# Shaping a minibinder against a Lentibacillus decarboxylase

The target was 2-oxo-4-hydroxy-4-carboxy-5-ureidoimidazoline decarboxylase from Lentibacillus.

Target sequence: MIALSPKLQDLNKLDKNDFVKETGFVFEDSPWIAEIAWSSRPFSSITELHQTMVNIVEGADRNKKLALVRAHPDLAAKVNMTPESVKEQSEAGLDQLSPQERQEFLAFNQAYTHKFEFPFIVAVKENTKDDIKTAMRERIANDRETELKTALQEIYKIARYRLEAISI

Starting binder sequence: PKLTDKEIHRLRAAFFDVFFPVTDLVIPLMEEIEKKGKEKGYEEEGEELAAAVHNGMVDSFNGLSDRLEDFIEEVNS

Predicted structure:
Amino acid sequence: MIALSPKLQDLNKLDKNDFVKETGFVFEDSPWIAEIAWSSRPFSSITELHQTMVNIVEGADRNKKLALVRAHPDLAAKVNMTPESVKEQSEAGLDQLSPQERQEFLAFNQAYTHKFEFPFIVAVKENTKDDIKTAMRERIANDRETELKTALQEIYKIARYRLEAISI
Amino acid sequence: PKLTDKEIHRLRAAFFDVFFPVTDLVIPLMEEIEKKGKEKGYEEEGEELAAAVHNGMVDSFNGLSDRLEDFIEEVNS
């Protein structure tokens, strides 16, 4: 048994509003996930907190899942990104794209969003620029329901990294 | 007979395999248009033409992609 981190111990003691203030950002513009997760306190690990939040999203209706996915910024977007998204994309080198690469990503984002009606989402921390291009080529061929599930899995990875960053 | 999931994936993959090489060709054209417009004192006109080329490419691809999806739906209806 690993002792609880001081941060996790603090999170377990927060009322709902403060808990949501501290953790709600891990899912873009979707504080309802943290609001529901609060009821499952105390959490014994960041993994348990993360899995609780994932289960909440998995149990939500399709419209809530779509709203969550649509709240995320396009890859390499210049506007409407949270500080966390900006930092994550910068660490993956997406702020250093050549003009040619940026136009390629723009054209892809337009084609992808036309087909799926939500933005292309990938957890950039795990991926190089070339990995992202490979994922683009593979995923645009998916049917819509498969791609919604894939996008959610990427969102769950992003949320995990953001939760881990809080608990440092 | 209906298209299988594997056949559908293959059609979509083949279709999008065309998109990426086309963007590789069109993007340098857009950049050359903008560069020459700027060099020759027609910066605004160059930017407008490059944007039109970009939008035309994406709109044409999206239209053709929609027709592919309509074909898949029609065969499997």
């Amino acid at each position: 048994m690993i002792a609880l981190s001081p941060k996790l111990q603090d999170l377990n003691k927060l009322d709902k509003n403060d808990f949501v203030k501290e953790t709600g950002f891990v899912f873009e513009d979707s504080p309802w996930i943290a609001e529901i997760a609060w009821s499952s306190r105390p959490f014994s690990s960041i993994t348990e907190l993360h899995q609780t939040m994932v289960n909440i999203v998995e149990g939500a209706d399709r419209n809530k899942k779509l709203a969550l996915v649509r709240a995320h910024p396009d890859l390499a977007a210049k506007v409407n990104m949270t500080p966390e998204s900006v930092k994550e994309q910068s660490e993956a080198g997406l702020d250093q794209l050549s003009p040619q690469e940026r136009q390629e990503f723009l054209a892809f984002n337009q084609a992808y969003t036309h087909k799926f009606e939500f933005p292309f989402i990938v957890a950039v921390k795990e991926n190089t620029k070339d990995d992202i291009k490979t994922a683009m080529r593979e995923r645009i061929a998916n049917d819509r329901e498969t791609e919604l599930k894939t996008a959610l899995q990427e969102i769950y990875k992003i949320a995990r990294y953001r939760l881990e960053a809080i608990s440092i | 007979p209906k298209l299988t999931d594997k056949e559908i994936h293959r059609l979509r993959a083949a279709f999008f395999d065309v998109f990426f090489p086309v963007t590789d060709l069109v993007i340098p054209l857009m950049e050359e248009i903008e560069k020459k417009g700027k060099e020759k004192g027609y910066e605004e006109e160059g930017e407008e033409l490059a944007a039109a080329v970009h939008n035309g490419m994406v709109d044409s691809f999206n239209g053709l992609s929609d027709r592919l999806e309509d074909f898949i739906e029609e065969v499997n209806s």

Nothing here was measured: every structure and every effect on binding is a computed prediction.

## Helix 1 and its neighbours near target K115 and A141

Honestly, the R12K/F19V mutant looked like a big step backward in predicted binding from the starting design, the first incumbent. Binder R12 had rested against target A141 and D143, near the like charge of K115, while binder F19 had covered target A107, F108 and A111. The mutant could not be placed reliably. Lysine keeps the charge and valine gives up a broad ring, so lost packing is one possible cause.

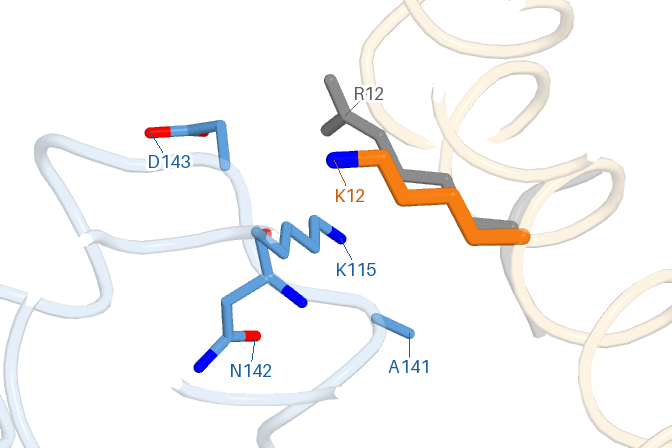
R12K overlaid on the earlier pose near target K115, A141 and D143, with the old side chain gray, the new one orange and target residues blue. Dashes in these pictures mark polar contacts in a single prediction; the discussion ignores those that don't recur across predictions.

The H9K/F16Y variant, built from the incumbent, was predicted to bind neither more strongly nor more weakly. Binder position 9 only grazed the target with either side chain. Binder Y16 kept the phenylalanine's contact with target I140 but not with K115, suggesting that either ring could serve. The starting design stayed.

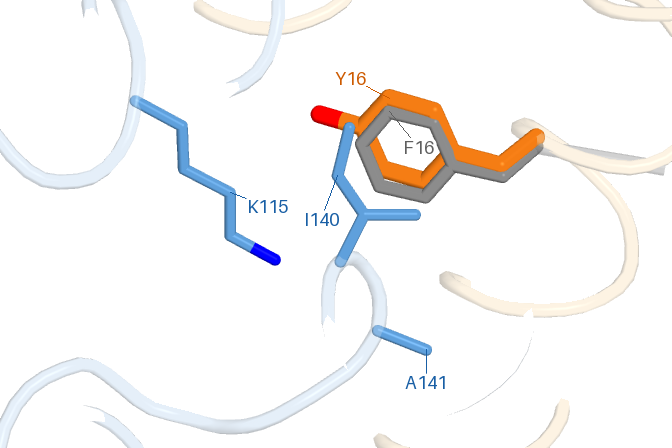
F16Y beside target K115, I140 and A141.

F16Y with N62L left the binder's modelled hold looser than the incumbent's. Binder N62, on helix 2, had leaned on target H114, and the mutant had no dependable pose. Since F16Y had just been tolerated, suspicion fell on swapping a polar amide for leucine beside that histidine, though N62L was not tested alone.

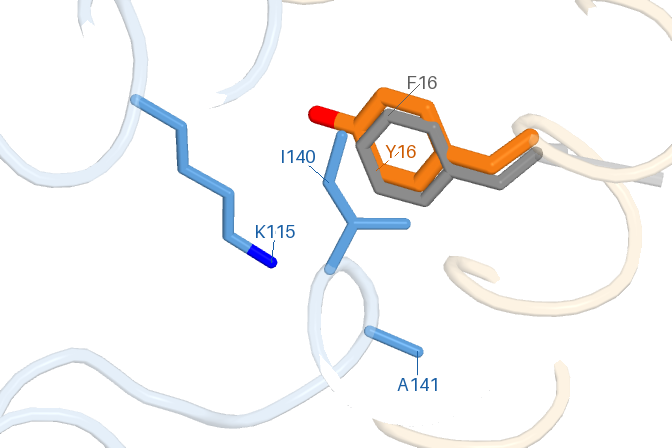
F16Y, here paired with N62L, near target K115, I140 and A141.

The binder with R12L and A13G was expected to bind less avidly than the incumbent. The changes replaced the arginine lying against target A141 and D143 and an alanine that just brushed A141. No trustworthy new contacts emerged, although glycine's flexibility may have destabilized helix 1.

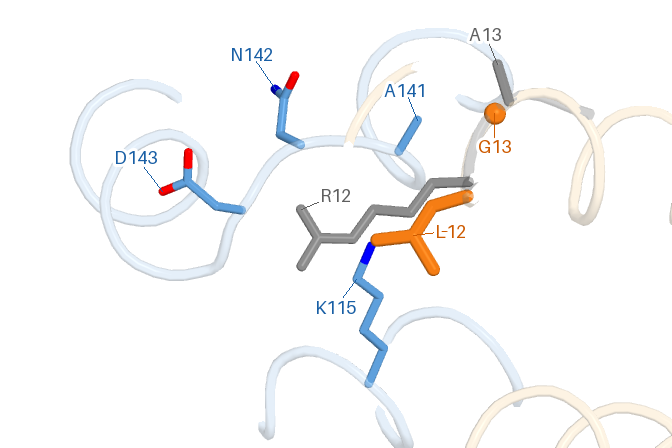
R12L and A13G near target K115, A141 and D143.

## Both helices along target Q100 to K115

As a result of M30Q and H54F, predicted affinity was gained, and this mutant became the incumbent. On helix 1, binder M30 had hardly reached target Q103, whereas Q30 hydrogen-bonded to it. On helix 2, binder F54 stayed against target L106 and A107 but gave up the histidine's hydrogen bond to Q110. Binder F19 also lost contact with target F108. An amide facing an amide and a nonpolar ring on a nonpolar patch plausibly outweighed those losses, but their contributions could not be separated.

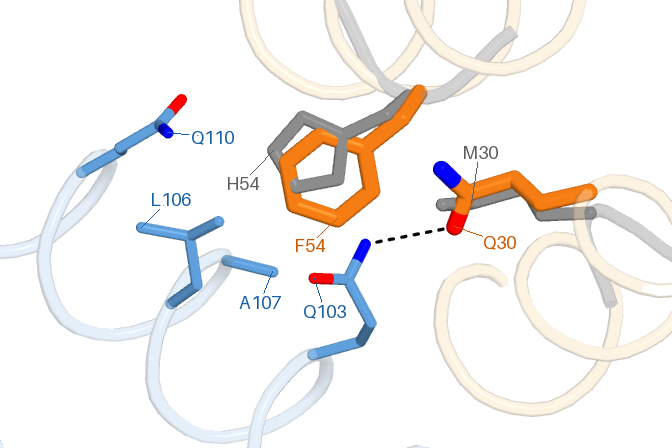
H54F and M30Q with target Q103, L106, A107 and Q110.

The I27Y/F54E mutant honestly looked like a severe setback for predicted binding. Binder I27 had nestled among target Q100, Q103 and E104, and binder F54 had covered target L106 and A107. With no credible pose to inspect, crowding by tyrosine and a charge on a nonpolar patch were both reasonable guesses.

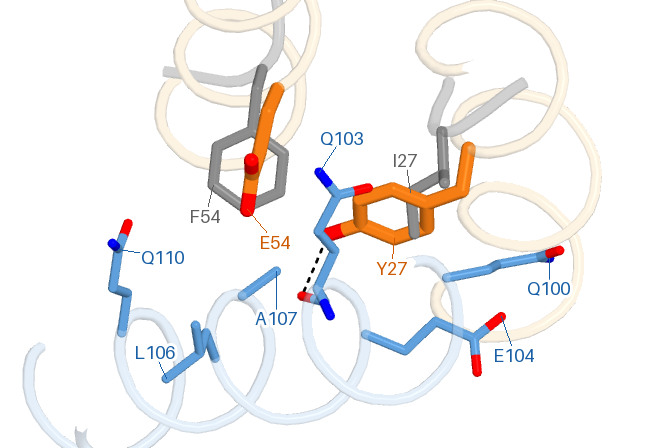
I27Y and F54E facing target Q100, Q103, E104, L106 and A107.

Built from the incumbent, the F16Y/S65Y variant was computed to be the stronger binder, and both changes were carried forward. Binder Y16 again kept target I140 and let go of K115. On helix 2, binder S65 had made no lasting contact, but Y65 lay against target K115 and hydrogen-bonded to it. Tyrosine can meet both the carbon stem and the polar tip of a lysine. That extra reach seemed the likelier source of the gain, though no mutant isolated it.

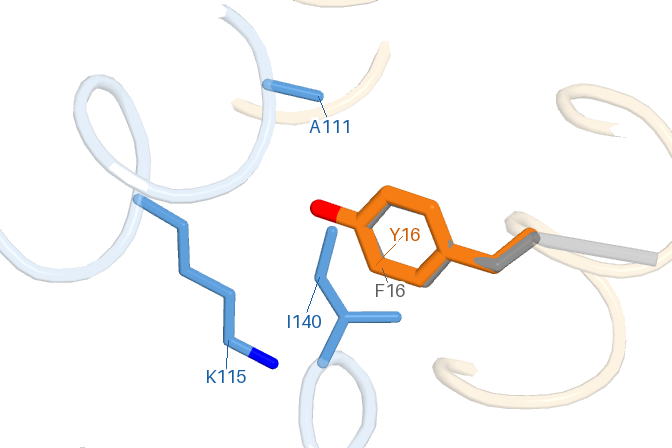
F16Y near target A111, K115 and I140.

I27N with F54I left the predicted grip far looser than the incumbent's. Binder I27 had sat against target Q100, Q103 and E104, while binder F54 by now spanned target Q103, L106 and A107. The mutant's placement was uncertain, but both changes reduced the nonpolar surface available to this end of the interface, which may explain the drop.

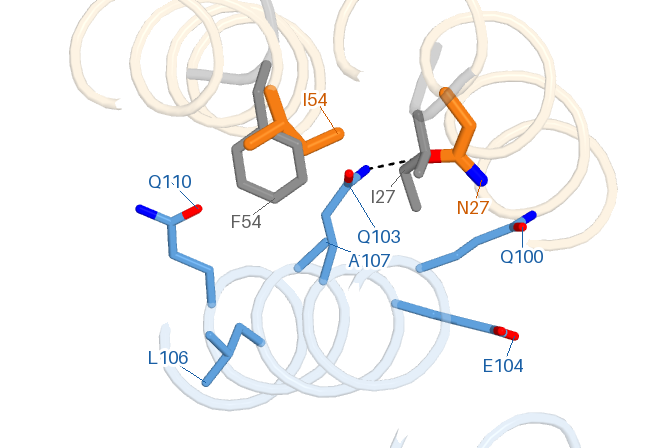
F54I and I27N with target Q100, Q103, E104, L106 and A107.

The binder with Y16D and D66E was expected to bind less avidly than the incumbent, and it settled in a different pose. Binder position 16 traded packing against target I140 for a salt bridge to R137. Binder D66 had touched and hydrogen-bonded to target H114, but the longer E66 found no steady partner. The new charge pair apparently did not repay those losses.

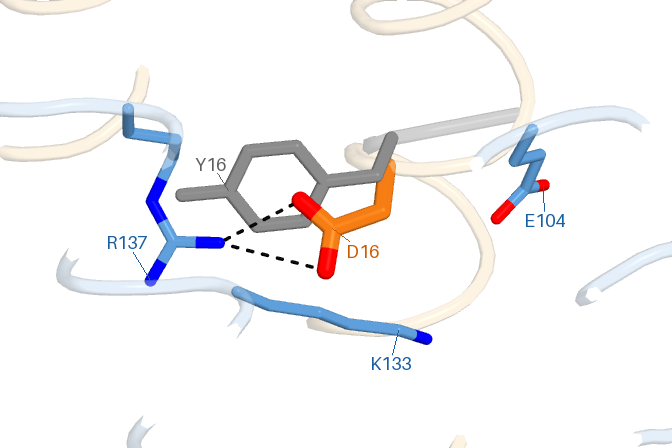
Y16D near target E104, K133 and R137, with the old binder overlaid on the new pose.

As a result of T23Q and S60L, a great deal of predicted affinity was lost. Binder T23, on helix 1, had only skimmed target A107, and binder S60, on helix 2, had no stable target contact. The mutant gave no reliable pose, and the contacts did not explain the loss.

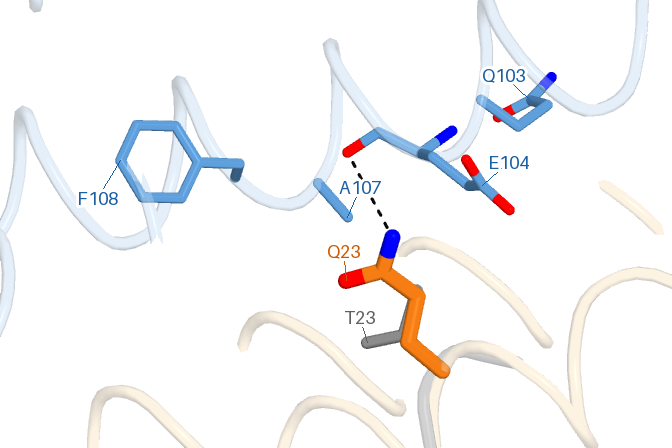
T23Q beside target Q103, E104, A107 and F108.

Honestly, the I27M/N62T mutant looked like a long step backward in modelled affinity. Binder M27 kept target Q100 and Q103 but touched P99 in place of E104. Binder T62 met target A111 and H114 without the backbone hydrogen bond that had linked N62 to H114. Elsewhere, binder T23 gained a backbone hydrogen bond with target Q103 and contact with A107. The exact fit at binder positions 27 and 62 may have mattered more than these additions.

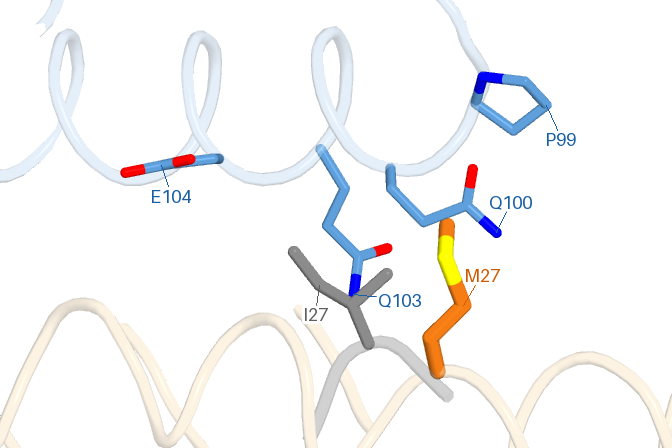
I27M among target P99, Q100, Q103 and E104.

## The aromatic face and its rim, from target Q100 to R144

The R12A/F19Y variant, made from the incumbent, was predicted to be neither stronger nor weaker, and was not kept. Binder A12 still touched target A141, shedding both the D143 contact and the like charge near K115. Binder Y19 kept its place on target A107 and A111 and added a hydrogen bond to the A107 backbone.

Farther off, binder E69 formed a salt bridge with target R144, and binder T23 met target A107. However, binder I27 lost target Q103 and E104, and binder V58 lost target A107. Gains and losses seemingly cancelled.

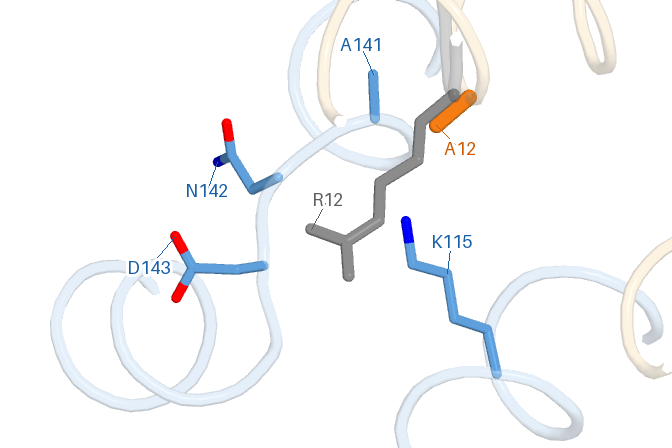
R12A near target K115, A141 and D143.

H9S with F20E left the computed hold looser than the incumbent's. Binder S9 lost the histidine's contact with target A141. Binder F20 had lain against target F108, R137 and I140; E20 kept the first two and formed a salt bridge with R137, but missed I140. Binder F19 regained target F108. As at binder position 16, an acid paired with target R137 seemed a poor substitute for a ring, although H9S may have shared the blame.

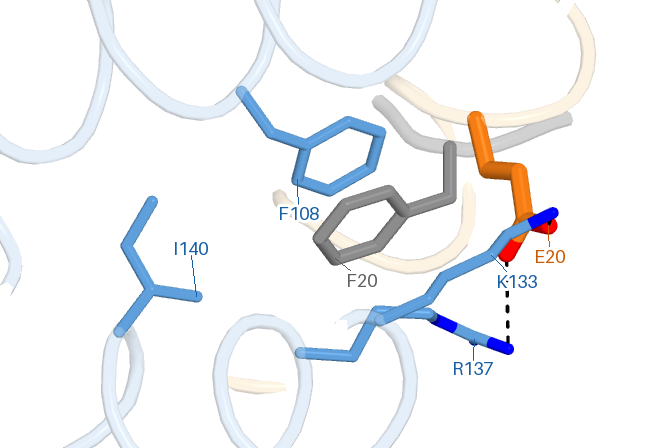
F20E with target F108, K133, R137 and I140.

The binder carrying H9R and F54L was predicted to bind less avidly than the incumbent. Binder R9 did not keep the histidine's contact with target A141, and binder R12 slipped off that alanine too. Binder L54 reached target Q103 and A107 but no longer L106, hinting that a nonpolar side chain here also needs a ring's breadth.

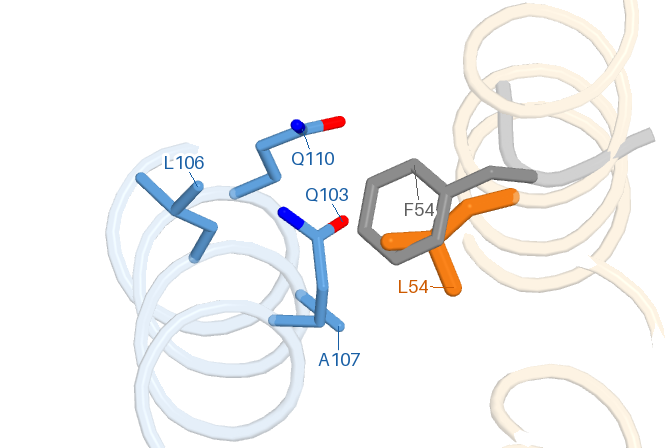
F54L beside target Q103, L106, A107 and Q110.

With F19V and I27Y, predicted affinity fell sharply. Binder position 19 left target A107 and A111 for F108, while binder position 27 exchanged target E104 for P99. The neighbours shifted as well: binder F20 left target I140 and picked up E104 and K133, binder T23 met target Q103, and binder R12 lost target D143. Shrinking one side chain while enlarging another may have seated helix 1 less snugly.

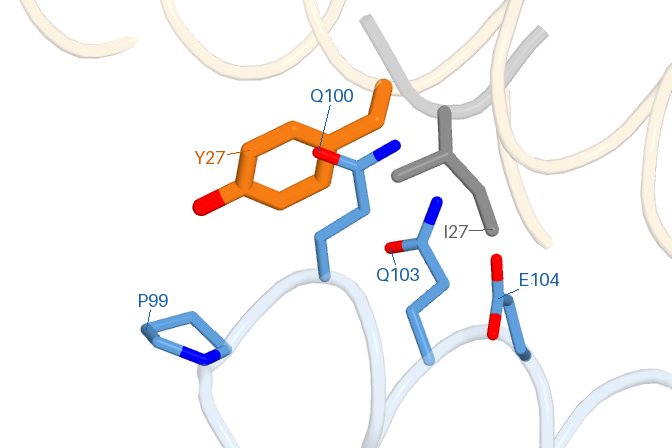
I27Y among target P99, Q100, Q103 and E104.

Frankly, the Y16L/F20H mutant looked like a major step backward in predicted binding. Binder Y16 and F20 had both covered target I140, with F20 also meeting target F108 and R137. No convincing pose emerged, but removing one ring and making the other smaller and more polar could have undone that cluster.

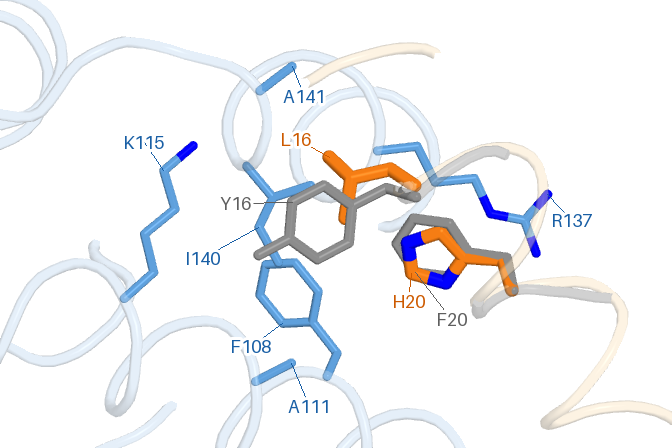
F20H and Y16L overlaid on the earlier pose near target F108, K115, R137 and I140.

The R12H/A13V variant was built from the incumbent and replaced it as the stronger predicted binder. Binder H12 kept target A141 while dropping the D143 contact and the like charge beside K115. Binder V13, like the alanine before it, only brushed target A141.

Around them, binder H9 gained a hydrogen bond to the backbone of target A141, binder Y65 moved its hydrogen bond from target K115 to R144, and binder E69 formed a salt bridge with that arginine. Less repulsion and the new polar links plausibly helped. Still, the R12L and R12A mutants had also removed the charge without a gain, so the particular replacement or its partner change probably mattered.

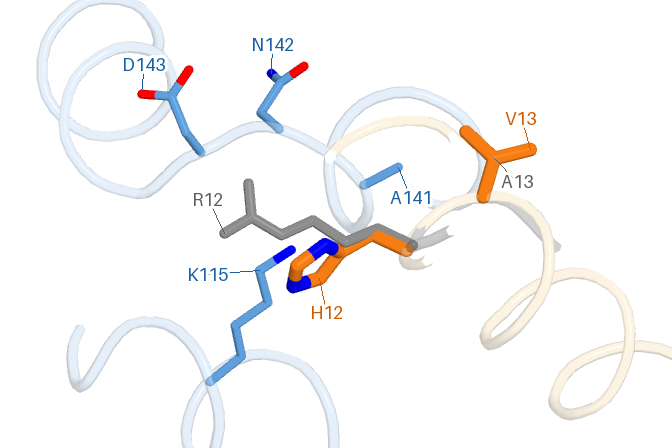
R12H and A13V near target K115, A141 and D143.

## The whole interface

The best design carried R12H, A13V, F16Y, M30Q, H54F and S65Y. It was predicted to bind far better than the start, and its interface was modelled with confidence.

Final binder sequence: PKLTDKEIHRLHVAFYDVFFPVTDLVIPLQEEIEKKGKEKGYEEEGEELAAAVFNGMVDSFNGLYDRLEDFIEEVNS

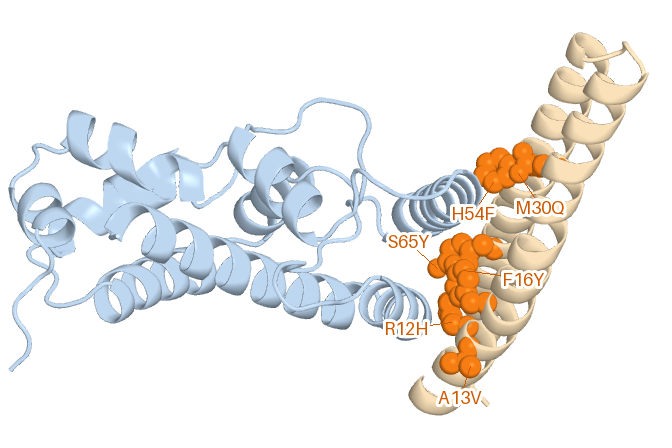
The final complex, with the target pale blue, the binder pale orange and the side chains that differ from the start as orange spheres.

Because changes came in pairs, the lessons for single positions are inferences. The predictions favored a binder with an aromatic face: Y16 on target K115 and I140, F19 over target A107 and A111, F20 among target F108, R137 and I140, and F54 across target Q103, L106 and A107. Either phenylalanine or tyrosine seemed acceptable at binder positions 16 and 19. Branched nonpolar side chains completed the packing, with binder I27 against target Q100, Q103 and E104, and binder V58 against target A107 and Q110.

Around that face, the predictions favored polar groups with the reach to meet a partner. Binder Q30 paired with target Q103, binder N62 and D66 with target H114, binder Y65 and E69 with target R144, and binder H9 and H12 lay against target A141.

They disfavored mutants that put acids or smaller side chains in place of the binder's central rings, replaced its I27, or disturbed its hydrogen bonds with target H114. New salt bridges to target R137 did not rescue predicted affinity when they came at the cost of aromatic packing.